# Design review: a minibinder for a clostridial helix-turn-helix domain protein

The target is a helix-turn-helix domain protein from Clostridia.

Target sequence: MERKKLIKLRGERSQTAVASELGISQQFLSYIERGERSPNIKLMKEFERYYETPMEELFPDIFITTNTTICGYKDGTVGDKTEMA

Starting binder sequence: SRRMILLEYTKRQIPEMRRLKLEVKRLKKQFEQQPSQELREEIAESEEMASDENIRDAEEMVRILAQ

Here is the predicted structure of the unmutated complex.
């Protein structure tokens, strides 16, 4: 699933140029934009800083899927495990 | 909350990194028998993602976020 906000924010800039600014390979940026690879938190913060856009908007799939796992782990019922932080 | 989501996300990444580290060993054996540029790039990227430093950083991040 493509991370459309990332692609839109990159705009007309090449993946090579943006990847260089973020300190990653062009291939890795391509995987990230297509949702085939996911960054660690440090890199998510770099994307957030670079595009001046909250990581929840840049990586909605990570935040939706992780939240579903926390809440939906017990067959879609709300679990108390979300309070462990 | 962002903190709880990131905590759970990072906790899940650690075993995936460890699994990838084992897969790198398999990929290196495959490369010795059938070298290719595609496989070389996959190995280099996978080693970076599953480095001992990145695993330690992820484990530390879990401790920080759990506080």
């Amino acid at each position: 699933m493509e991370r459309k906000k990332l692609i839109k924010l990159r705009g007309e800039r090449s993946q090579t140029a943006v990847a260089s600014e973020l300190g990653i390979s062009q291939q890795f940026l391509s995987y990230i934009e297509r949702g085939e690879r996911s960054p660690n938190i440090k890199l998510m913060k770099e994307f957030e800083r670079y595009y001046e856009t909250p990581m929840e908007e840049l990586f909605p799939d990570i935040f939706i899927t992780t939240n579903t796992t926390i809440c939906g782990y017990k067959d879609g019922t709300v679990g108390d495990k979300t309070e462990m932080a | 909350s962002r903190r709880m989501i990131l905590l759970e996300y990072t906790k899940r990444q650690i075993p995936e990194m460890r699994r990838l580290k084992l897969e790198v060993k398999r990929l290196k054996k495959q490369f010795e028998q059938q070298p290719s540029q595609e496989l070389r790039e996959e190995i280099a990227e996978s080693e970076e993602m599953a480095s001992d430093e990145n695993i330690r950083d992820a484990e530390e991040m879990v401790r920080i976020l759990a506080q």

All structures and binding effects described here are computed, and only experiments could confirm them.

## Helix 1 and its neighbours

The first variant, p.Gln13Val, is predicted to bind worse than the starting binder, which serves as the template until a variant improves on it. Gln13, in binder helix 1, only grazes target Ser38, Pro39 and Asn40. A short, branched, nonpolar side chain may suit this loop poorly, but the variant cannot be placed reliably enough to tell.

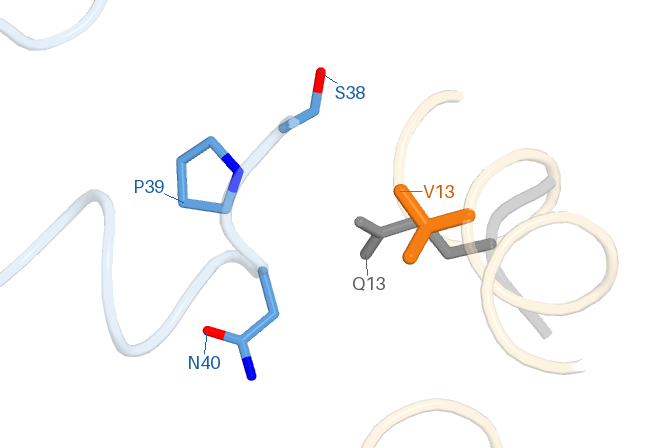
The p.Gln13Val swap beside target Ser38, Pro39 and Asn40, with the old side chain in gray, the new one in orange and target residues in blue. Here and below, any dashes link polar atoms that lie close in one sampled model; the description keeps to bonds found in a majority of the models.

With p.Arg2Phe/p.Tyr9Phe, predicted binding is about the same, and the template stays. Binder position 2 trades salt bridges to target Glu48 and Glu56 for packing against Glu56 and Phe63. Binder position 9 loses its hydrogen bond to the target Pro39 backbone but adds contact with Ser38 and Ile41. The extra packing may offset the lost polar bonds.

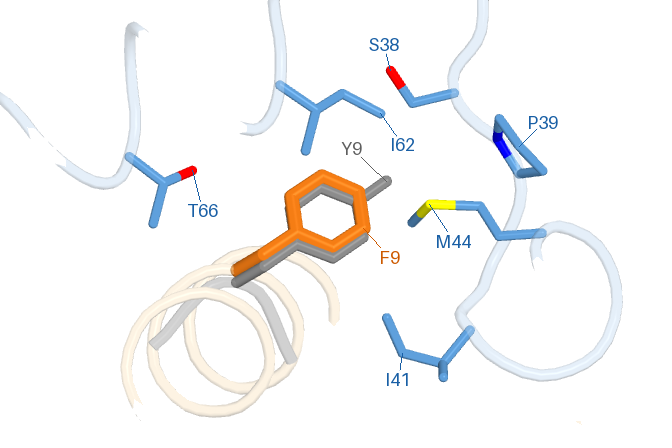
The p.Tyr9Phe swap with target Ser38, Pro39, Ile41, Met44 and Ile62.

The pair p.Leu6Arg/p.Asp57Leu brings a predicted loss. In the template, binder Leu6 rests on target Ile41, Met55 and Phe63, while binder Asp57 in helix 3 pairs with target Lys42. The swaps put a charge at a hydrophobic patch and remove an acid beside a lysine. Either could hurt, and no dependable model of the complex shows which.

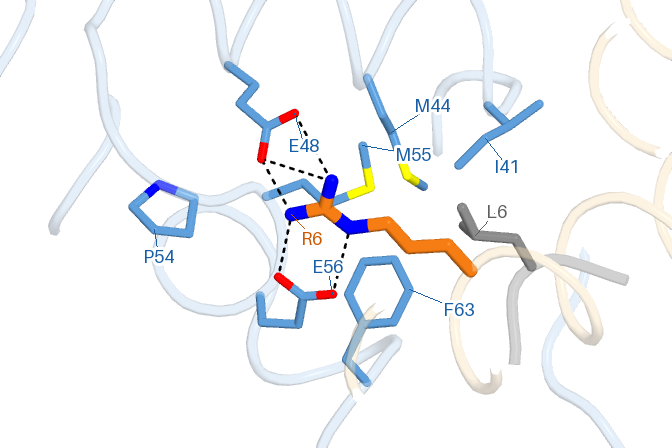
The p.Leu6Arg swap with target residues including Ile41, Met44, Met55 and Phe63.

The variant p.Ile5Glu/p.Met49Val is also predicted to bind worse. Binder Ile5 lies against target Phe63, Thr66 and Asn67, and binder Met49 in helix 2 touches target Phe28. Poorer packing on these aromatic rings is plausible, although the new contacts are too uncertain to read.

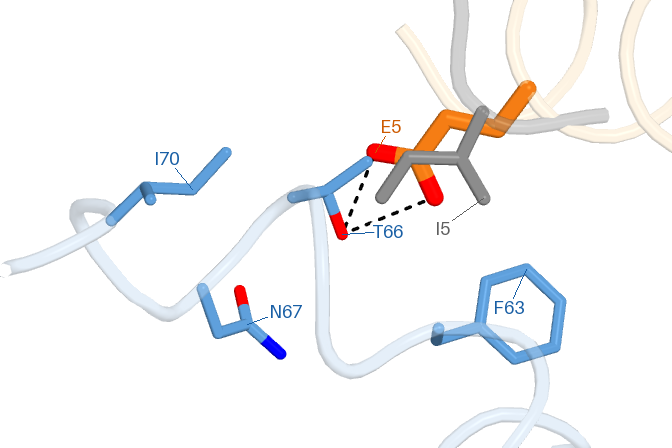
The p.Ile5Glu swap near target Phe63, Thr66, Asn67 and Ile70.

On its own, p.Leu6Glu leaves predicted binding essentially level and is not kept. The glutamate still touches target Ile41 and exchanges contact with Met55 and Phe63 for a salt bridge to Lys45, which may compensate.

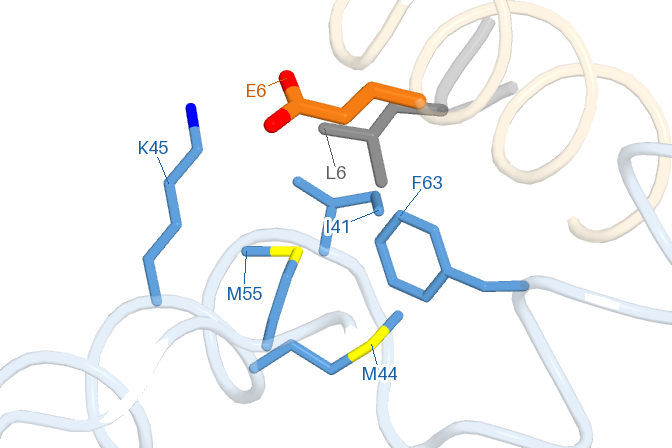
The p.Leu6Glu swap with target Ile41, Lys45, Met55 and Phe63.

## The target surfaces at Lys45, Phe63 and Phe28

The swap p.Met61Glu gives a predicted gain and becomes the template. Like the methionine, this helix 3 glutamate packs against target Ile41, but it also forms a salt bridge with target Lys45. Adding a charge pair while keeping the packing probably explains the benefit.

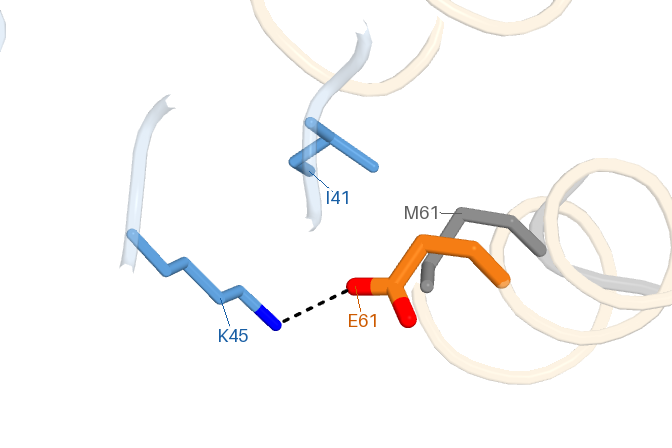
The p.Met61Glu swap beside target Ile41 and Lys45.

Next, p.Ile5Val makes little predicted difference and is set aside. The smaller side chain keeps contact with target Phe63, Thr66 and Asn67 but no longer reaches Ile70, suggesting that this last contact is dispensable.

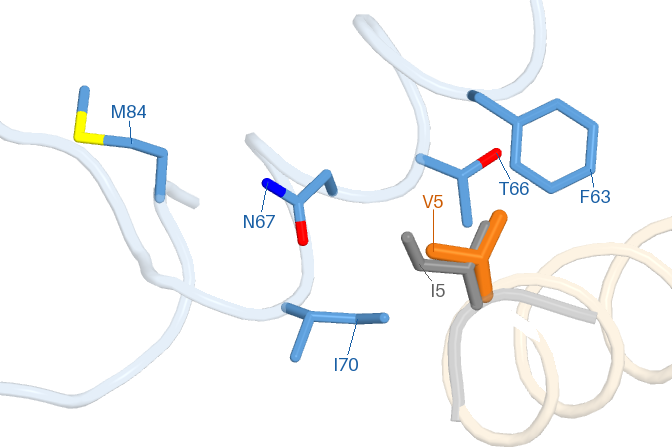
The p.Ile5Val swap with target Phe63, Thr66, Asn67 and Ile70.

The variant p.Glu45Val/p.Asn54Tyr is predicted to bind far better, and both swaps are carried forward. In helix 2, binder position 45 gives up a salt bridge with target Arg37 to settle against Gln27, Phe28 and Tyr31, while binder Glu42 takes over the bridge. In helix 3, binder Asn54 only brushes target Asn40, whereas the tyrosine packs against target Phe28, Asn40 and Leu43 and hydrogen-bonds with Asn40. Better coverage of the nonpolar surface around Phe28 is a likely cause, though neither swap is tested alone.

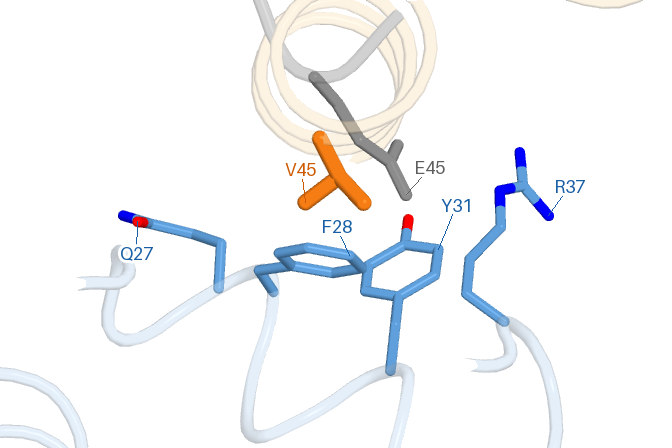
The p.Glu45Val swap among target Gln27, Phe28, Tyr31 and Arg37.

Predicted binding holds steady with p.Glu42Asp/p.Met49Leu, so the template is unchanged. Both swaps conserve their chemistry: binder Asp42 still pairs with target Arg37, and binder Leu49 still meets target Phe28 and Arg37. Hydrogen bonds from binder Ser46 to target Arg37 and from binder Tyr54 to the target Asn40 backbone disappear without evident cost.

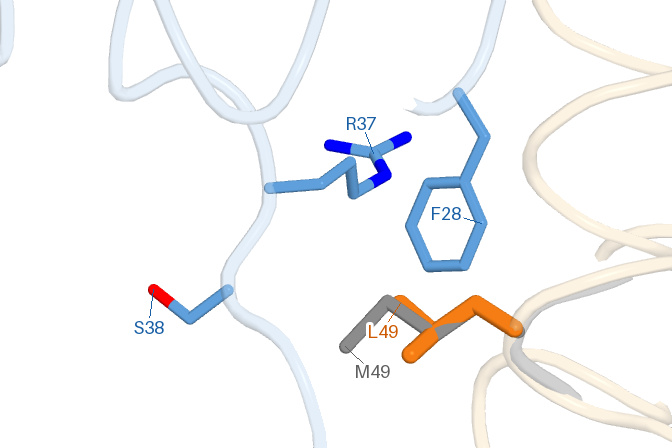
The p.Met49Leu swap next to target Phe28, Arg37 and Ser38.

## Around target Ile41, Lys42 and Met55

A predicted gain follows from p.Thr10Ala, which joins the template. Threonine and alanine at this helix 1 position both touch target Ile41, so the contacts do not explain the result. Alanine's stronger preference for helices may contribute.

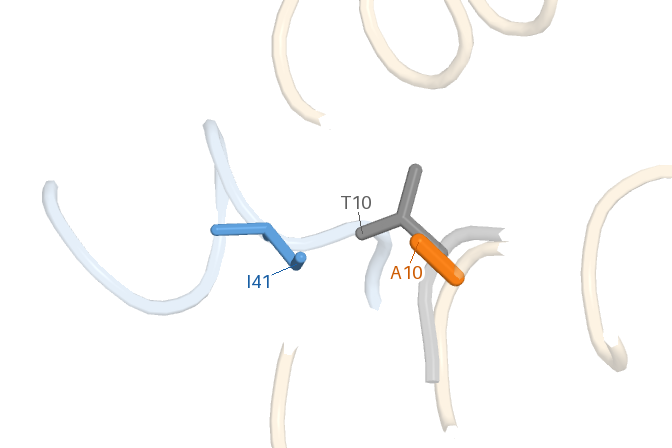
The p.Thr10Ala swap beside target Ile41.

With p.Leu6Tyr, the design is predicted to bind worse. The tyrosine keeps leucine's contacts with target Ile41, Met55 and Phe63 and adds a hydrogen bond to Glu56. However, binder Arg2 loses contact with target Met55, and binder Glu42 loses a backbone hydrogen bond with target Tyr31. The larger ring may disturb the surrounding fit.

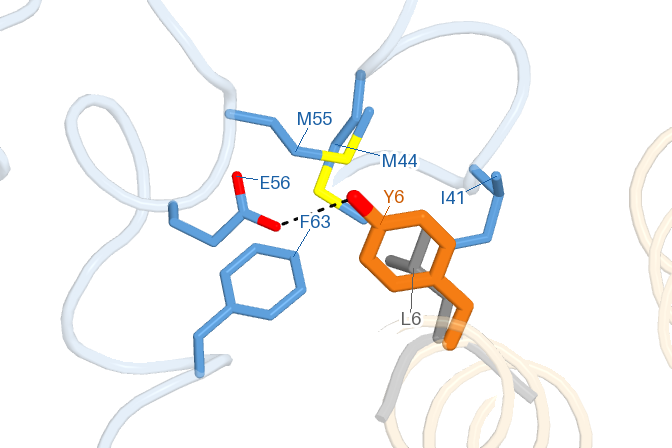
The p.Leu6Tyr swap with target Ile41, Met55, Glu56 and Phe63.

The combination p.Leu6Tyr/p.Asp57Ile produces a large predicted loss. Binder Tyr6 packs as in the previous variant, though without the bond to target Glu56. Binder Ile57 touches target Lys42 but cannot keep aspartate's salt bridge. The same neighbouring contacts are lost, and binder Tyr54 also leaves target Phe28. Since p.Leu6Tyr alone costs less, replacing the acid appears to add harm in this setting.

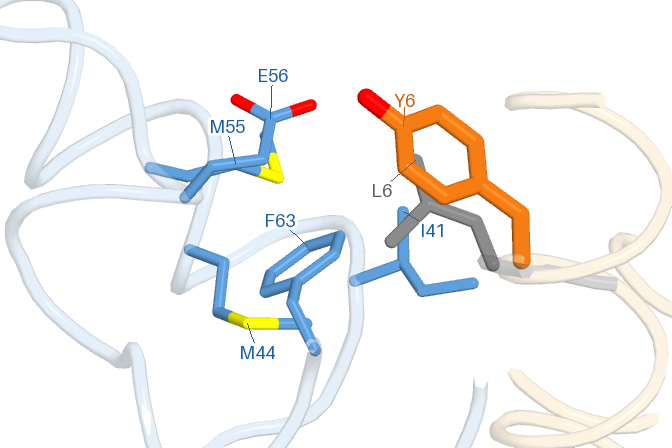
The p.Leu6Tyr swap of the paired variant, with target Ile41, Met44, Met55 and Phe63.

The variant p.Arg2Trp/p.Asp57Tyr is predicted to bind worse as well. Binder Trp2 lies on target Met55, Glu56 and Phe63 and hydrogen-bonds to Glu56. Binder Tyr57 meets target Ile41 and Lys42 and hydrogen-bonds to Lys45. These contacts may not repay the loss of the original salt bridges to target Glu48, Glu56 and Lys42, or of binder Gln13's hydrogen bonds to the target loop.

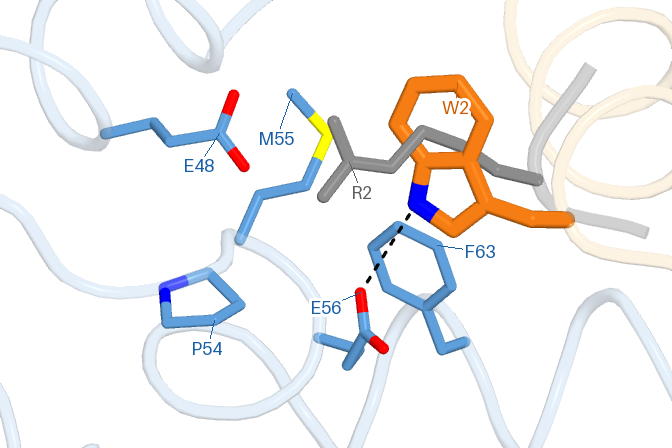
The p.Arg2Trp swap near target Glu48, Met55, Glu56 and Phe63.

## The target loop from Arg37 to Asn40 and its flanks

The pair p.Met4Arg/p.Gln13His is predicted to bind better and becomes the template. Binder Met4 scarcely reaches target Ile70 and Ala85, whereas the arginine packs against target Lys81. Binder His13 keeps glutamine's hydrogen bond to the target Ser38 backbone, drops the one to Pro39, and packs against Ser38 and Asn40. A compact polar ring may suit this loop, but the credit cannot be divided between the swaps.

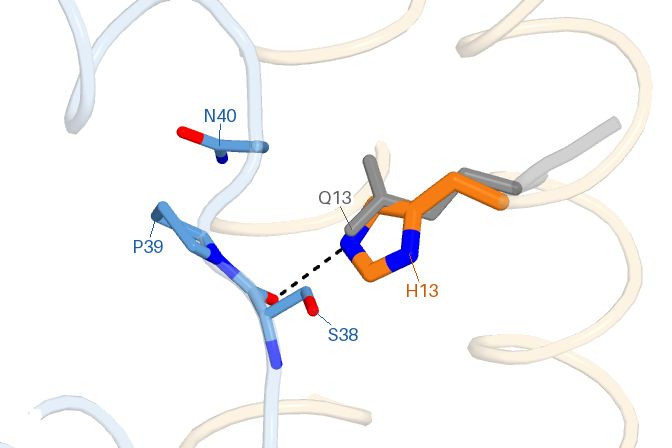
The p.Gln13His swap at target Ser38, Pro39 and Asn40.

For p.His13Tyr/p.Glu42Thr, the result is a predicted loss. Binder Tyr13 contacts more of the loop and reaches target Ile70, while binder position 42 exchanges its salt bridge to target Arg37 for a hydrogen bond to Tyr31. The binder shifts, taking its Ile5 off target Thr66 and its Glu8 off target Thr66 and Ile70. Either the displacement or the missing charge pair could outweigh the new contacts.

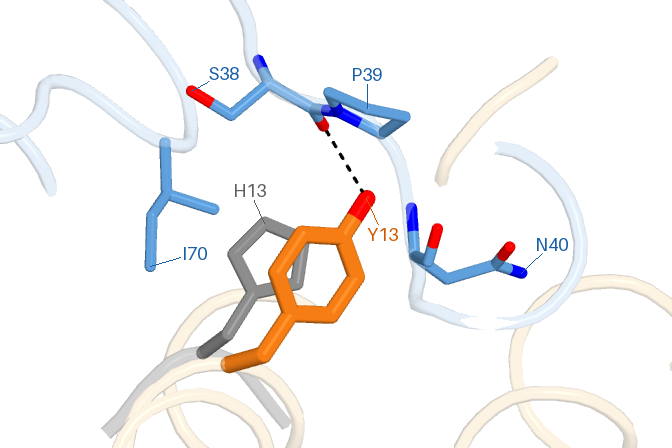
The p.His13Tyr swap, with the old binder laid onto the new pose, beside target Ser38, Pro39, Asn40 and Ile70.

Restoring two starting residues with p.Tyr54Asn/p.Glu61Met leaves predicted binding about the same, and the template stands. Binder Asn54 retains a backbone hydrogen bond with target Asn40 but lacks the ring's packing. Binder Met61 keeps only target Ile41, losing the Lys45 salt bridge. The contacts do not explain this tolerance, given the earlier predicted gain from Glu61. It hints that binder Val45 matters more than Tyr54, without isolating either.

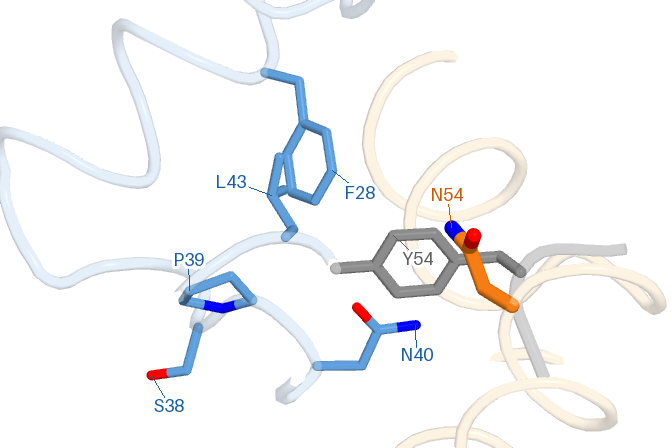
The p.Tyr54Asn swap with target Phe28, Asn40 and Leu43.

The variant p.Ser46Asp/p.Tyr54Leu shows no clear predicted change and is not adopted. Binder position 46 turns a hydrogen bond with target Arg37 into a salt bridge, while binder Leu54 merely skims target Asn40. Binder Asp57 also parts from target Lys42. The new bridge may compensate, and the tyrosine again looks replaceable.

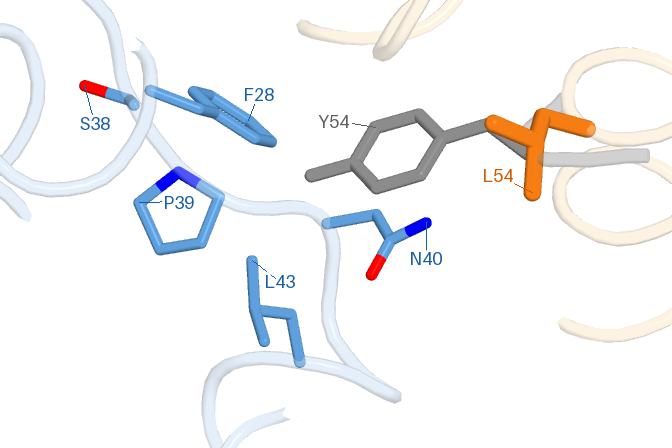
The p.Tyr54Leu swap near target Phe28, Asn40 and Leu43.

With p.Ile5Thr/p.Met49Glu, predicted binding is again comparable, and neither swap is kept. Binder Thr5 stays on target Phe63 and Thr66 and now hydrogen-bonds to Asn67. Binder Glu49 stays on target Phe28 and forms a salt bridge with Arg37. Both polar replacements preserve some of the old packing, which may be why they are tolerated.

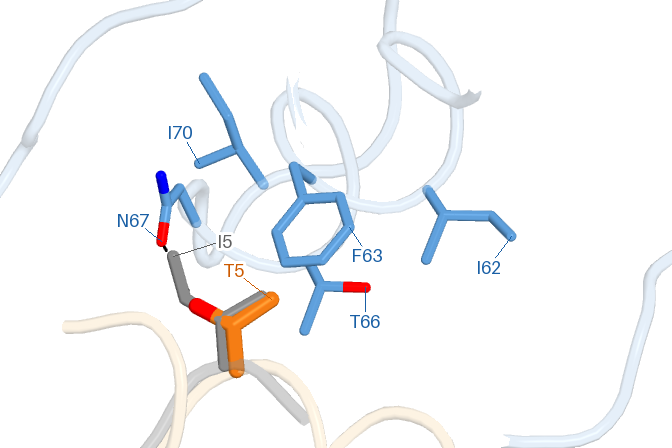
The p.Ile5Thr swap with target Phe63, Thr66, Asn67 and Ile70.

## The whole interface

The best design overall is p.Met4Arg/p.Thr10Ala/p.Gln13His/p.Glu45Val/p.Asn54Tyr/p.Met61Glu, which has a confidently modelled interface and is predicted to bind far better than the start.

Final binder sequence: SRRRILLEYAKRHIPEMRRLKLEVKRLKKQFEQQPSQELREEIAVSEEMASDEYIRDAEEEVRILAQ

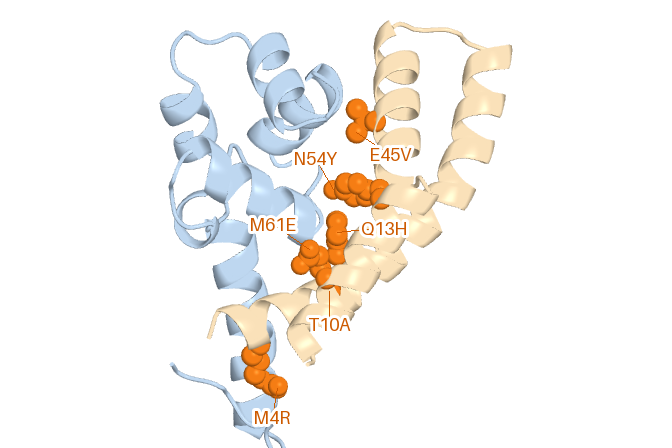
The final complex, with the target in pale blue, the binder in pale orange and side chains that differ from the start as orange spheres.

On binder helix 1, the predictions favor moderately sized side chains against the target's Ile41, Met55 and Phe63 surface. Leucine suits position 6, with glutamate tolerated in the starting design, and isoleucine, valine or threonine suits position 5. They also favor alanine at 10 and histidine at 13, the latter tested together with Arg4. Position 9 accepts tyrosine or phenylalanine.

On helices 2 and 3, the predictions favor covering target Phe28 and Tyr31. Binder Val45 and Tyr54 together give the largest predicted gain, although position 54 later proves permissive. Complementary charges surround this packing: binder Arg2 faces target Glu48 and Glu56, and binder Glu42, Asp57 and Glu61 face target Arg37, Lys42 and Lys45, respectively. Not every bridge is needed in every setting.

The predictions disfavor tyrosine at binder position 6 and valine at 13. Arg6, Glu5, Val49, Tyr13, Thr42, Trp2 and uncharged replacements for Asp57 also call for caution in the binder, though their predicted losses come only from paired swaps. Larger side chains repeatedly add local contacts while others vanish elsewhere, so each swap is best judged across the whole interface.